# Seminar: Fitting a Nanobody to a TonB C-Terminal Domain, Swap by Swap

The target was a TonB C-terminal domain-containing protein from Alphaproteobacteria, and the binder was a nanobody of 117 residues. Every structure and every binding effect described here was computed, not measured at the bench.

Target sequence: MRKGHALVGLAVLTTAVRGAAAQTPQLPLNTLNEVSAALRACWVPPPIDQSRAGMQITVQMSFRRNGELFGHPRITFESAGASDDERLAYRVAVAKMIKRCAPLPFSNALGNALAGRPFTIRLIDHRKLREAGNVP

Starting nanobody: QVQLVESGGGLVQPGGSLRLSCAASRSVSSMITVGWYRQAPGKERESVASHLLGAPARYADSVKGRFTISRDNAKNTVYLQMNSLKPEDTAVYYCTTWDLRLNSESWGQGTQVTVSS

Here is the predicted structure of the unmutated complex.
């Protein structure tokens, strides 16, 4: 009768392992270039039927020391001539990028240096602009 | 423009509770980030709670476990439930949102919370 409790203990250990795995999707980030790369890896442009060739959108954000979003994101630039629907589609894509990536896995040194400071990233939809070849 | 109006502040004894409300002039379902900030006299404004739509809420360490942010889409209202209040929670509390359609950040005028015996 007492031996059945050992099997229950093993199930608890399995649960603890799954909890730990939820915290490790990315390697620690040490530089601003790595922050930009991590965010771009989460960037997915809108569906093609809502997109605009060569659309650029610039986002200013701040992060907590631990990589959580701090405050509101701010869209500081959108390509001239974009329609209201196009702008909305790209803003939705930015919100989804933040949701996928935050919290960013800052190293302690990067978190200390970056916390609360404005960080700016320009995102470009290259899918319809590839033959033009002009990427900054 | 999103107009935000806070209410529910007041004087409360330590250990007490208050629920702050933030009524929004547009649907809170279009607000990607919502948050509560507070500012005590002579101090910088600080984030208390924030919620990115579709993600877990986040809290300042000083209020974690005591405060809860929530949204009620039917009432276009954001809430801050504040339990186990302490004198150091005394501040003006501000609601803030970022509206995706307007690409705009909005702030309420604030509501005073005073925790004192």
């Amino acid at each position: 009768m007492r031996k059945g409790h050992a099997l229950v203990g093993l199930a608890v250990l399995t649960t603890a392992v799954r909890g730990a795995a939820a915290q490790t999707p990315q390697l620690p980030l040490n530089t601003l270039n790595e922050v930009s790369a991590a965010l771009r890896a989460c960037w997915v442009p809108p569906p093609i039927d809502q997109s605009r060739a060569g659309m650029q959108i610039t986002v200013q954000m701040s992060f907590r020391r631990n990589g959580e979003l701090f405050g509101h994101p701010r869209i500081t630039f959108e390509s001239a001539g974009a329609s209201d629907d196009e702008r909305l589609a790209y803003r939705v894509a930015v919100a989804k990028m933040i949701k996928r990536c935050a919290p960013l896995p800052f190293s302690n040194a990067l978190g200390n240096a970056l916390a609360g400071r404005p960080f700016t990233i320009r995102l470009i939809d290259h899918r319809k602009l590839r033959e033009a070849g002009n990427v900054p | 423009q999103v107009q935000l109006v806070e209410s529910g502040g007041g004087l409360v004894q330590p250990g007490g509770s208050l629920r702050l409300s933030c009524a929004a002039s547009r649907s809170v379902s279009s607000m990607i980030t919502v948050g509560w900030y507070r500012q005590a006299p002579g101090k910088e404004r600080e984030s208390v709670a924030s919620h990115l739509l579709g993600a877990p809420a986040r809290y300042a360490d000083s209020v974690k476990g005591r405060f809860t942010i929530s949204r009620d889409n039917a009432k276009n209202t954001v809430y801050l439930q504040m339990n186990s209040l302490k004198p150091e929670d005394t501040a003006v509390y501000y609601c803030t949102t970022w509206d995706l359609r307007l690409n705009s950040e909005s702030w309420g005028q604030g509501t005073q919370v005073t925790v004192s015996s």

Numbering ran sequentially along each chain, so the nanobody numbers are not a standard antibody scheme.

The starting design sat across a target helix and a neighboring loop and strand. On the helix side, the binder's L100, in CDR3, packed on the target's L88, R91 and V92, while L52 in CDR2 packed on I98 and K99, and I32 in CDR1 on A95. On the loop side, the binder's T33 and T96 each hydrogen-bonded to the target's H72, and W98 lay on H72, P73 and I75. Around these, binder N103 hydrogen-bonded to the backbone of I75, R58 formed a salt bridge with E68, E105 formed one with R74, and framework S47 hydrogen-bonded to R64.

That was the first baseline. Each mutant was compared with the best design so far.

## 1. T33→I with V34→I

For this binder, T33→I together with V34→I was predicted to hinder binding, by a plain margin. Both residues sat in CDR1. T33 had hydrogen-bonded to the target's H72; I33 still packed there and on P73, but its hydrocarbon side chain could not hydrogen-bond. That lost polar contact may explain the drop. V34 had only grazed H72, and I34 made no lasting contact. The baseline stayed as it was.

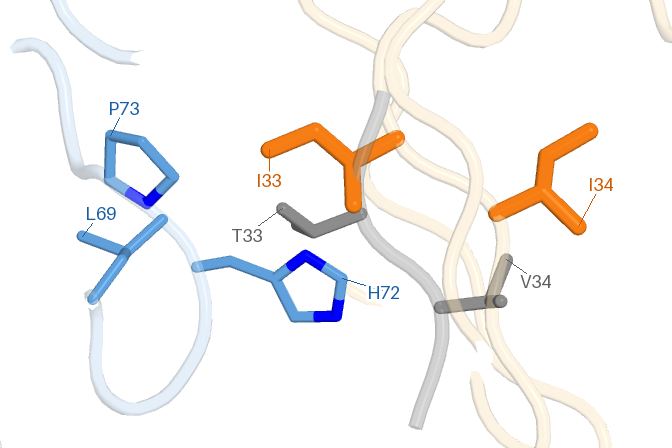
T33→I and V34→I near target residues L69, H72 and P73, with old side chains gray, new ones orange and the target blue. Each close-up shows one of several predicted models, with close polar atoms joined by dashes; some don't hold up in repeat predictions, and the text doesn't count them.

## 2. T96→V with N103→I

The affinity conferred by T96→V plus N103→I was predicted to trail the baseline's by a wide margin. In CDR3, T96 had hydrogen-bonded to the target's H72, and N103 to the backbone of I75. Valine and isoleucine side chains can do neither, a likely reason for the loss. The model of this mutant was too uncertain to show new contacts, and the two swaps were not separated. Neither was kept.

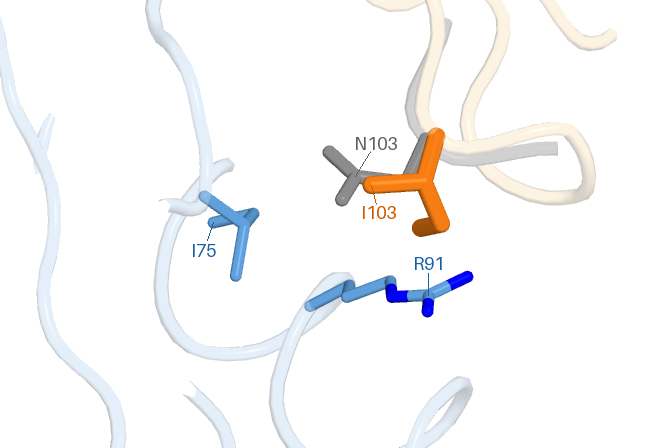
N103→I laid onto the earlier design's pose, with target residues I75 and R91.

## 3. L100→E

The L100→E mutant was predicted to lose affinity for the target, and heavily. L100, in CDR3, had packed on the target helix at L88, R91 and V92. Glutamate would put a negative charge beside the nonpolar L88 and V92, which probably cost more than any attraction to R91 could repay. No trustworthy pose emerged to check this. The leucine stayed.

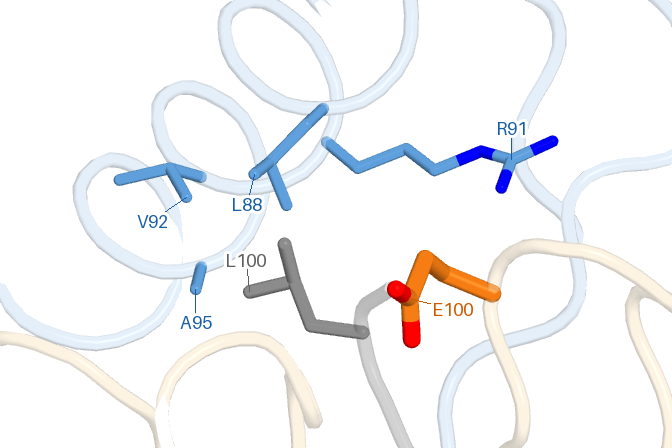
L100→E at the target helix, with L88, R91, V92 and A95 drawn.

## 4. W98→Y

The flag on W98→Y read: possible affinity gain, predicted to be of plain size. W98, in CDR3, had packed on the target's H72, P73 and I75. Y98 kept H72 and P73, added packing on R74, and hydrogen-bonded to the backbone of I75. Perhaps a smaller aromatic ring with a polar hydroxyl suited this mixed surface better. Y98 joined the baseline, even though L100 no longer packed on L88.

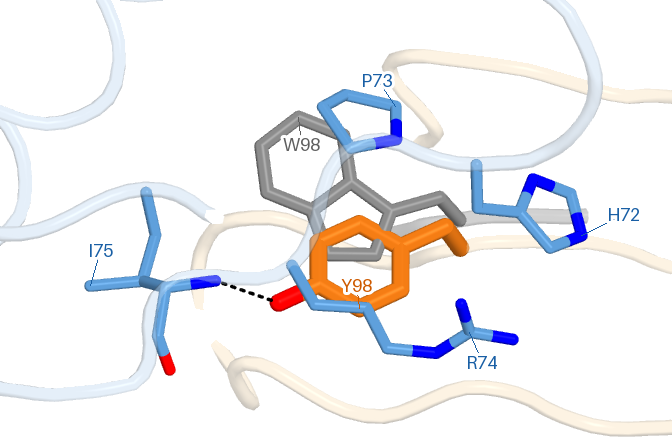
W98→Y beside target residues H72, P73, R74 and I75.

## 5. I32→L with R58→N

After I32→L and R58→N, the binder was predicted to show a large gain in affinity over the baseline. In CDR1, L32 held the target's A95 and added P73, a modest nonpolar gain. In CDR2, R58 had a salt bridge with E68, whereas N58 only brushed R64 and E68. Losing a salt bridge would not suggest a gain, so the contacts left much unexplained, and the swaps' shares were unknown. Both were carried forward.

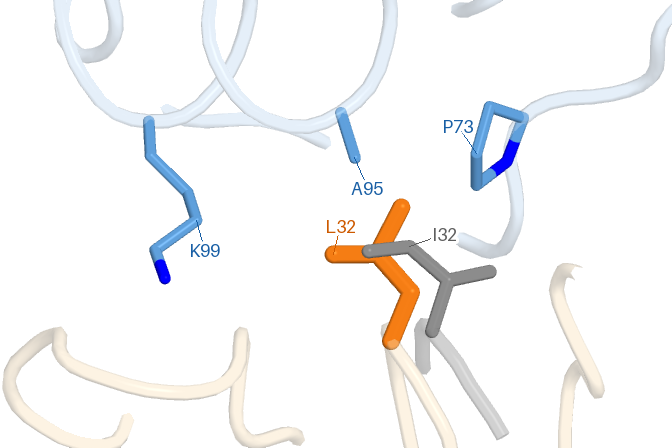
I32→L near target residues P73, A95 and K99.

## 6. L32→R with L100→A

The affinity of the mutant carrying L32→R and L100→A was estimated to be far lower than the baseline's. L32 had packed on the target's P73 and A95, and L100 on R91, V92 and A95. Arginine brought charge to the first spot, and alanine left little side chain to fill the second. Either could have hurt; the pair could not be untangled, and the pose was unreliable. Both leucines stayed.

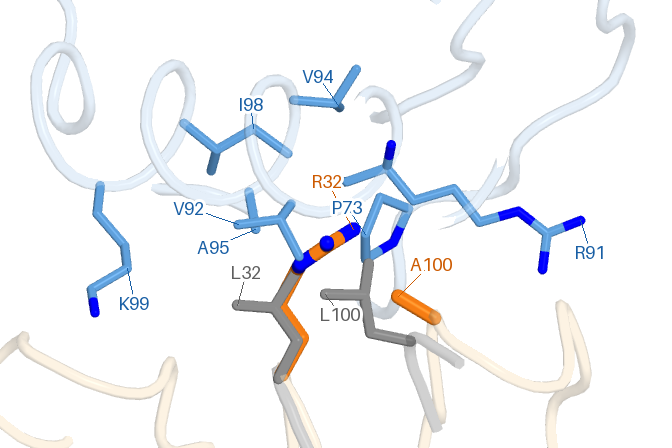
L32→R and L100→A laid onto the earlier design's pose, with target residues P73, R91, V92, V94, A95, I98 and K99.

## 7. Y98→W

For this binder, Y98→W was predicted to hinder binding severely. This swap restored the starting residue in the new baseline. Y98 had packed on the target's H72 and P73; W98 covered both, added I75, and hydrogen-bonded to the backbone of P73. The contact list looked richer, so it did not explain the result. Tryptophan's extra bulk may have fitted poorly, but that is only an inference. Y98 stayed.

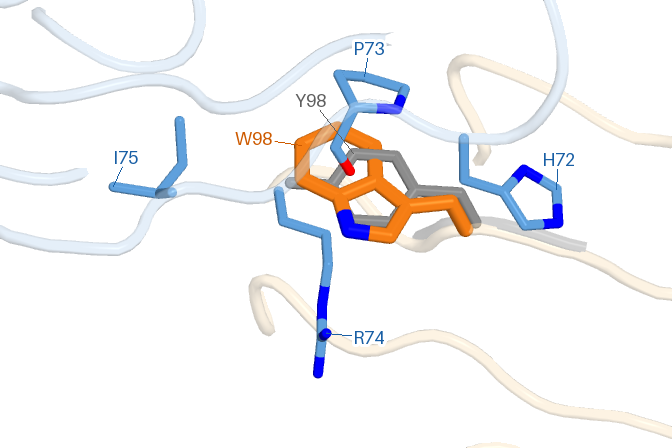
Y98→W beside target residues H72, P73, R74 and I75.

## 8. N103→Q

The affinity conferred by N103→Q was predicted to trail the baseline's by a wide margin. Glutamine has the same amide group as asparagine on a longer side chain. Q103 kept the hydrogen bond to the backbone of the target's I75 and even added packing on R91, while Y98 lost its packing on P73. The extra length may have disturbed the fit nearby. N103 stayed.

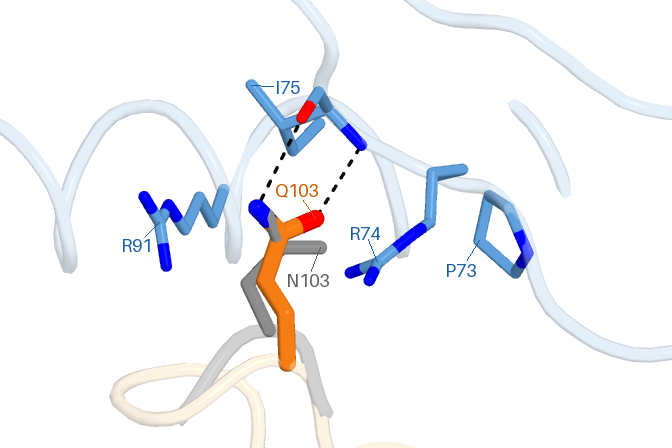
N103→Q near target residues P73, R74, I75 and R91.

## 9. T33→S

The T33→S mutant was predicted to lose a great deal of affinity for the target. S33 kept the hydrogen bond to H72, so that bond alone was not enough. Elsewhere, Y98 lost P73, L100 lost V92, and L52 traded K99 for P73, though N58 gained a hydrogen bond to R64. Serine lacks threonine's methyl group, and that small loss of nonpolar bulk may have mattered. T33 stayed.

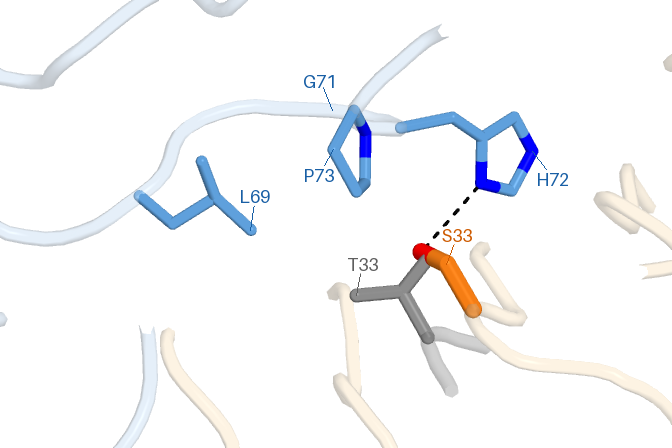
T33→S near target residues L69, G71, H72 and P73.

## 10. T96→H

The flag on T96→H read: possible affinity loss, predicted to be large. T96 had both hydrogen-bonded to and packed on the target's H72. H96 merely grazed it, and T33 lost its own hydrogen bond there. E105 gained one to H72, but evidently not enough to compensate. The larger ring probably sat badly where a small hydroxyl side chain had fitted. T96 stayed.

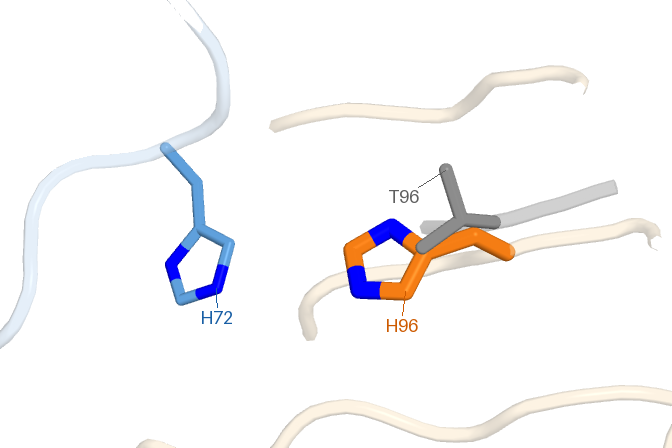
T96→H facing target residue H72.

## 11. L32→F with Y98→L

After L32→F and Y98→L, the binder was predicted to show a large loss in affinity relative to the baseline. F32 kept the target's P73 and A95 and added I98. L98 still packed on H72 and P73, but without an aromatic ring or hydroxyl, which may have been the costlier change. Contacts alone did not settle it, and the swaps were not tested apart. The baseline kept L32 and Y98.

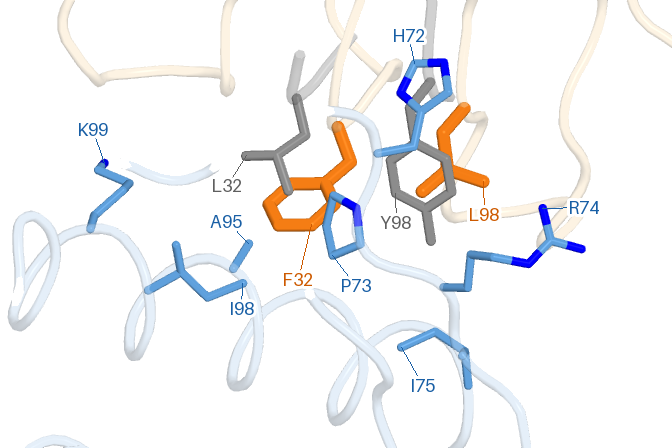
L32→F and Y98→L, with target residues H72, P73, R74, I75, A95, I98 and K99.

## 12. L52→G with L53→I

The affinity of the mutant carrying L52→G and L53→I was estimated to be far lower than the baseline's. In CDR2, L52 had packed on the target's I98 and K99, while L53 only skimmed K99. Glycine has no side chain with which to replace that packing, a likely source of trouble. Still, the pose was uncertain and the swaps came together. Both leucines stayed.

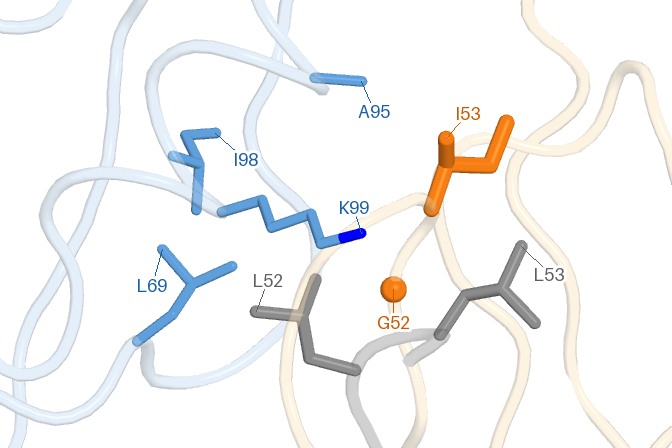
L52→G and L53→I near target residues L69, A95, I98 and K99.

## 13. S50→E with E105→N

For this binder, S50→E with E105→N was predicted to hinder binding, by a plain margin. In CDR2, E50 replaced a hydrogen bond to the target's R64 with a salt bridge, and added contacts with F70 and G71. In CDR3, N105 still packed on H72 but, being uncharged, lost E105's salt bridge with R74. That loss may have outweighed the gains, though the pair left the question open. Neither swap was kept.

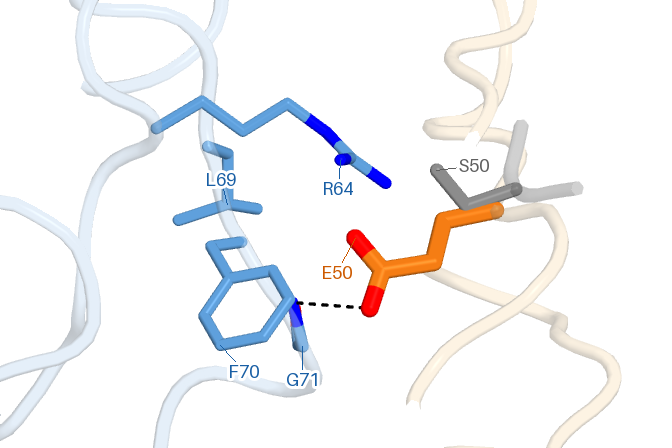
S50→E near target residues R64, L69, F70 and G71.

## 14. T97→F with N103→L

The affinity conferred by T97→F plus N103→L was predicted to trail the baseline's by a wide margin. Residue 97 touched the target's H72 only lightly, before and after. L103 packed on I75 and R91 but could not make N103's side-chain hydrogen bond to the backbone of I75, a plausible cause of the drop. F97's share remained unknown. T97 and N103 stayed.

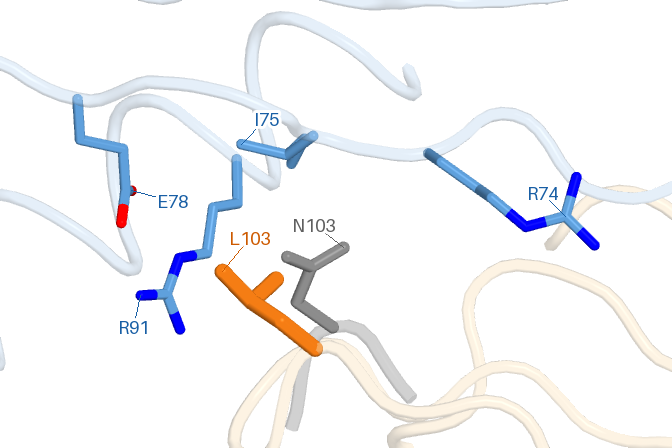
N103→L near target residues R74, I75, E78 and R91.

## 15. A55→L

The A55→L mutant was predicted to gain affinity for the target, by a plain margin. A55, in CDR2, had made no lasting contact. L55 reached K99 lightly, and the backbone of neighboring L53 gained a hydrogen bond to K99, while L52 lost its packing on I98. The larger nonpolar side chain may have helped by covering part of K99, but contacts this slight explained little. L55 joined the baseline.

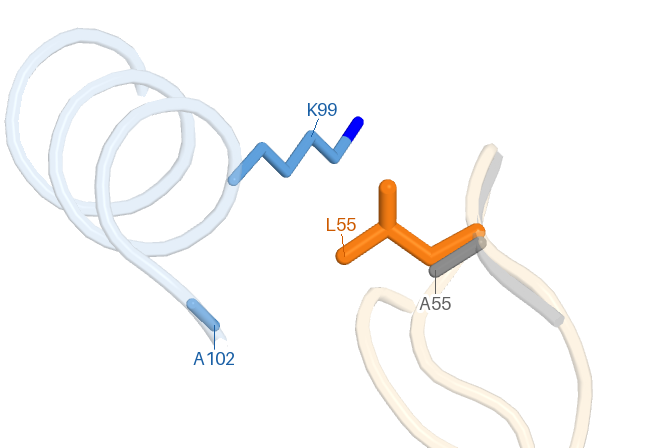
A55→L near target residues K99 and A102.

## 16. L52→F with S104→E

The flag on L52→F with S104→E read: possible affinity gain, predicted to be of plain size. In CDR2, L52 had packed on the target's L69 and K99; F52 packed instead on A95 and I98, where its broad nonpolar ring seemed well suited. In CDR3, residue 104 made no lasting contact before or after, so the contacts gave E104 no clear role. Both swaps were carried forward, with their shares unresolved.

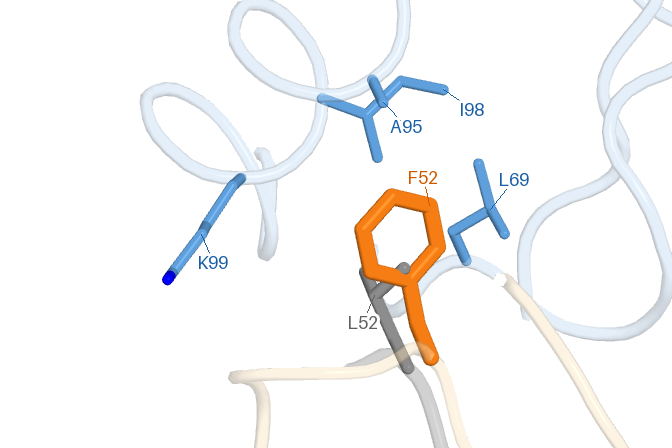
L52→F near target residues L69, A95, I98 and K99.

## 17. F52→V

After F52→V, the binder was predicted to show a large loss in affinity relative to the baseline. F52 had packed on the target's A95 and I98; V52 left both and packed on L69. Nearby, S50 lost its contacts with F70 and G71, and N58 its hydrogen bond to R64. Valine was probably too small to fill the phenylalanine's place. F52 stayed.

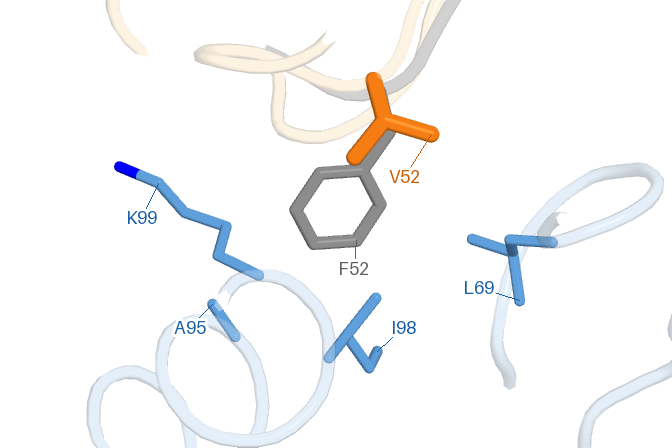
F52→V near target residues L69, A95, I98 and K99.

## The final design

The best design overall was the baseline after mutant 16, carrying I32→L, L52→F, A55→L, R58→N, W98→Y and S104→E. Its predicted affinity was far better than the starting design's, and its modelled interface was confident.

Final nanobody: QVQLVESGGGLVQPGGSLRLSCAASRSVSSMLTVGWYRQAPGKERESVASHFLGLPANYADSVKGRFTISRDNAKNTVYLQMNSLKPEDTAVYYCTTYDLRLNEESWGQGTQVTVSS

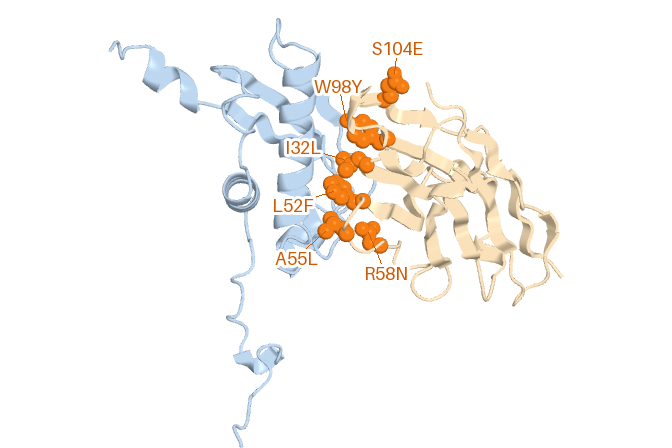
The whole final complex, with the target pale blue, the binder pale orange, and side chains that differ from the start shown as orange spheres.

## What this target wants from a binder

On the target helix, the predictions favored nonpolar side chains: leucine at binder position 100, against R91 and V92, and phenylalanine at 52, against A95 and I98. Charge at 100 and the smaller valine at 52 were both costly. Leucine at 32 and 55 belonged to the best design, though 32 was never tested alone.

Around the target's H72, the predictions favored threonine at 33 and 96, both able to hydrogen-bond while staying compact. Even serine at 33 fell well short. Tyrosine was favored at 98 over tryptophan; leucine there failed only alongside another swap.

At the target's I75, asparagine at 103 was favored: its side chain bonded to the backbone, and the longer glutamine did not substitute. At the edges, N58 contacted R64, E68 and L69, while E105 paired with R74; their individual worth remained unproven, as did that of E104.

The predictions therefore favored filling the helix side with nonpolar bulk, keeping small hydroxyl side chains at H72, and avoiding changes of size at 98 and 103. A longer contact list was no guarantee of a better prediction.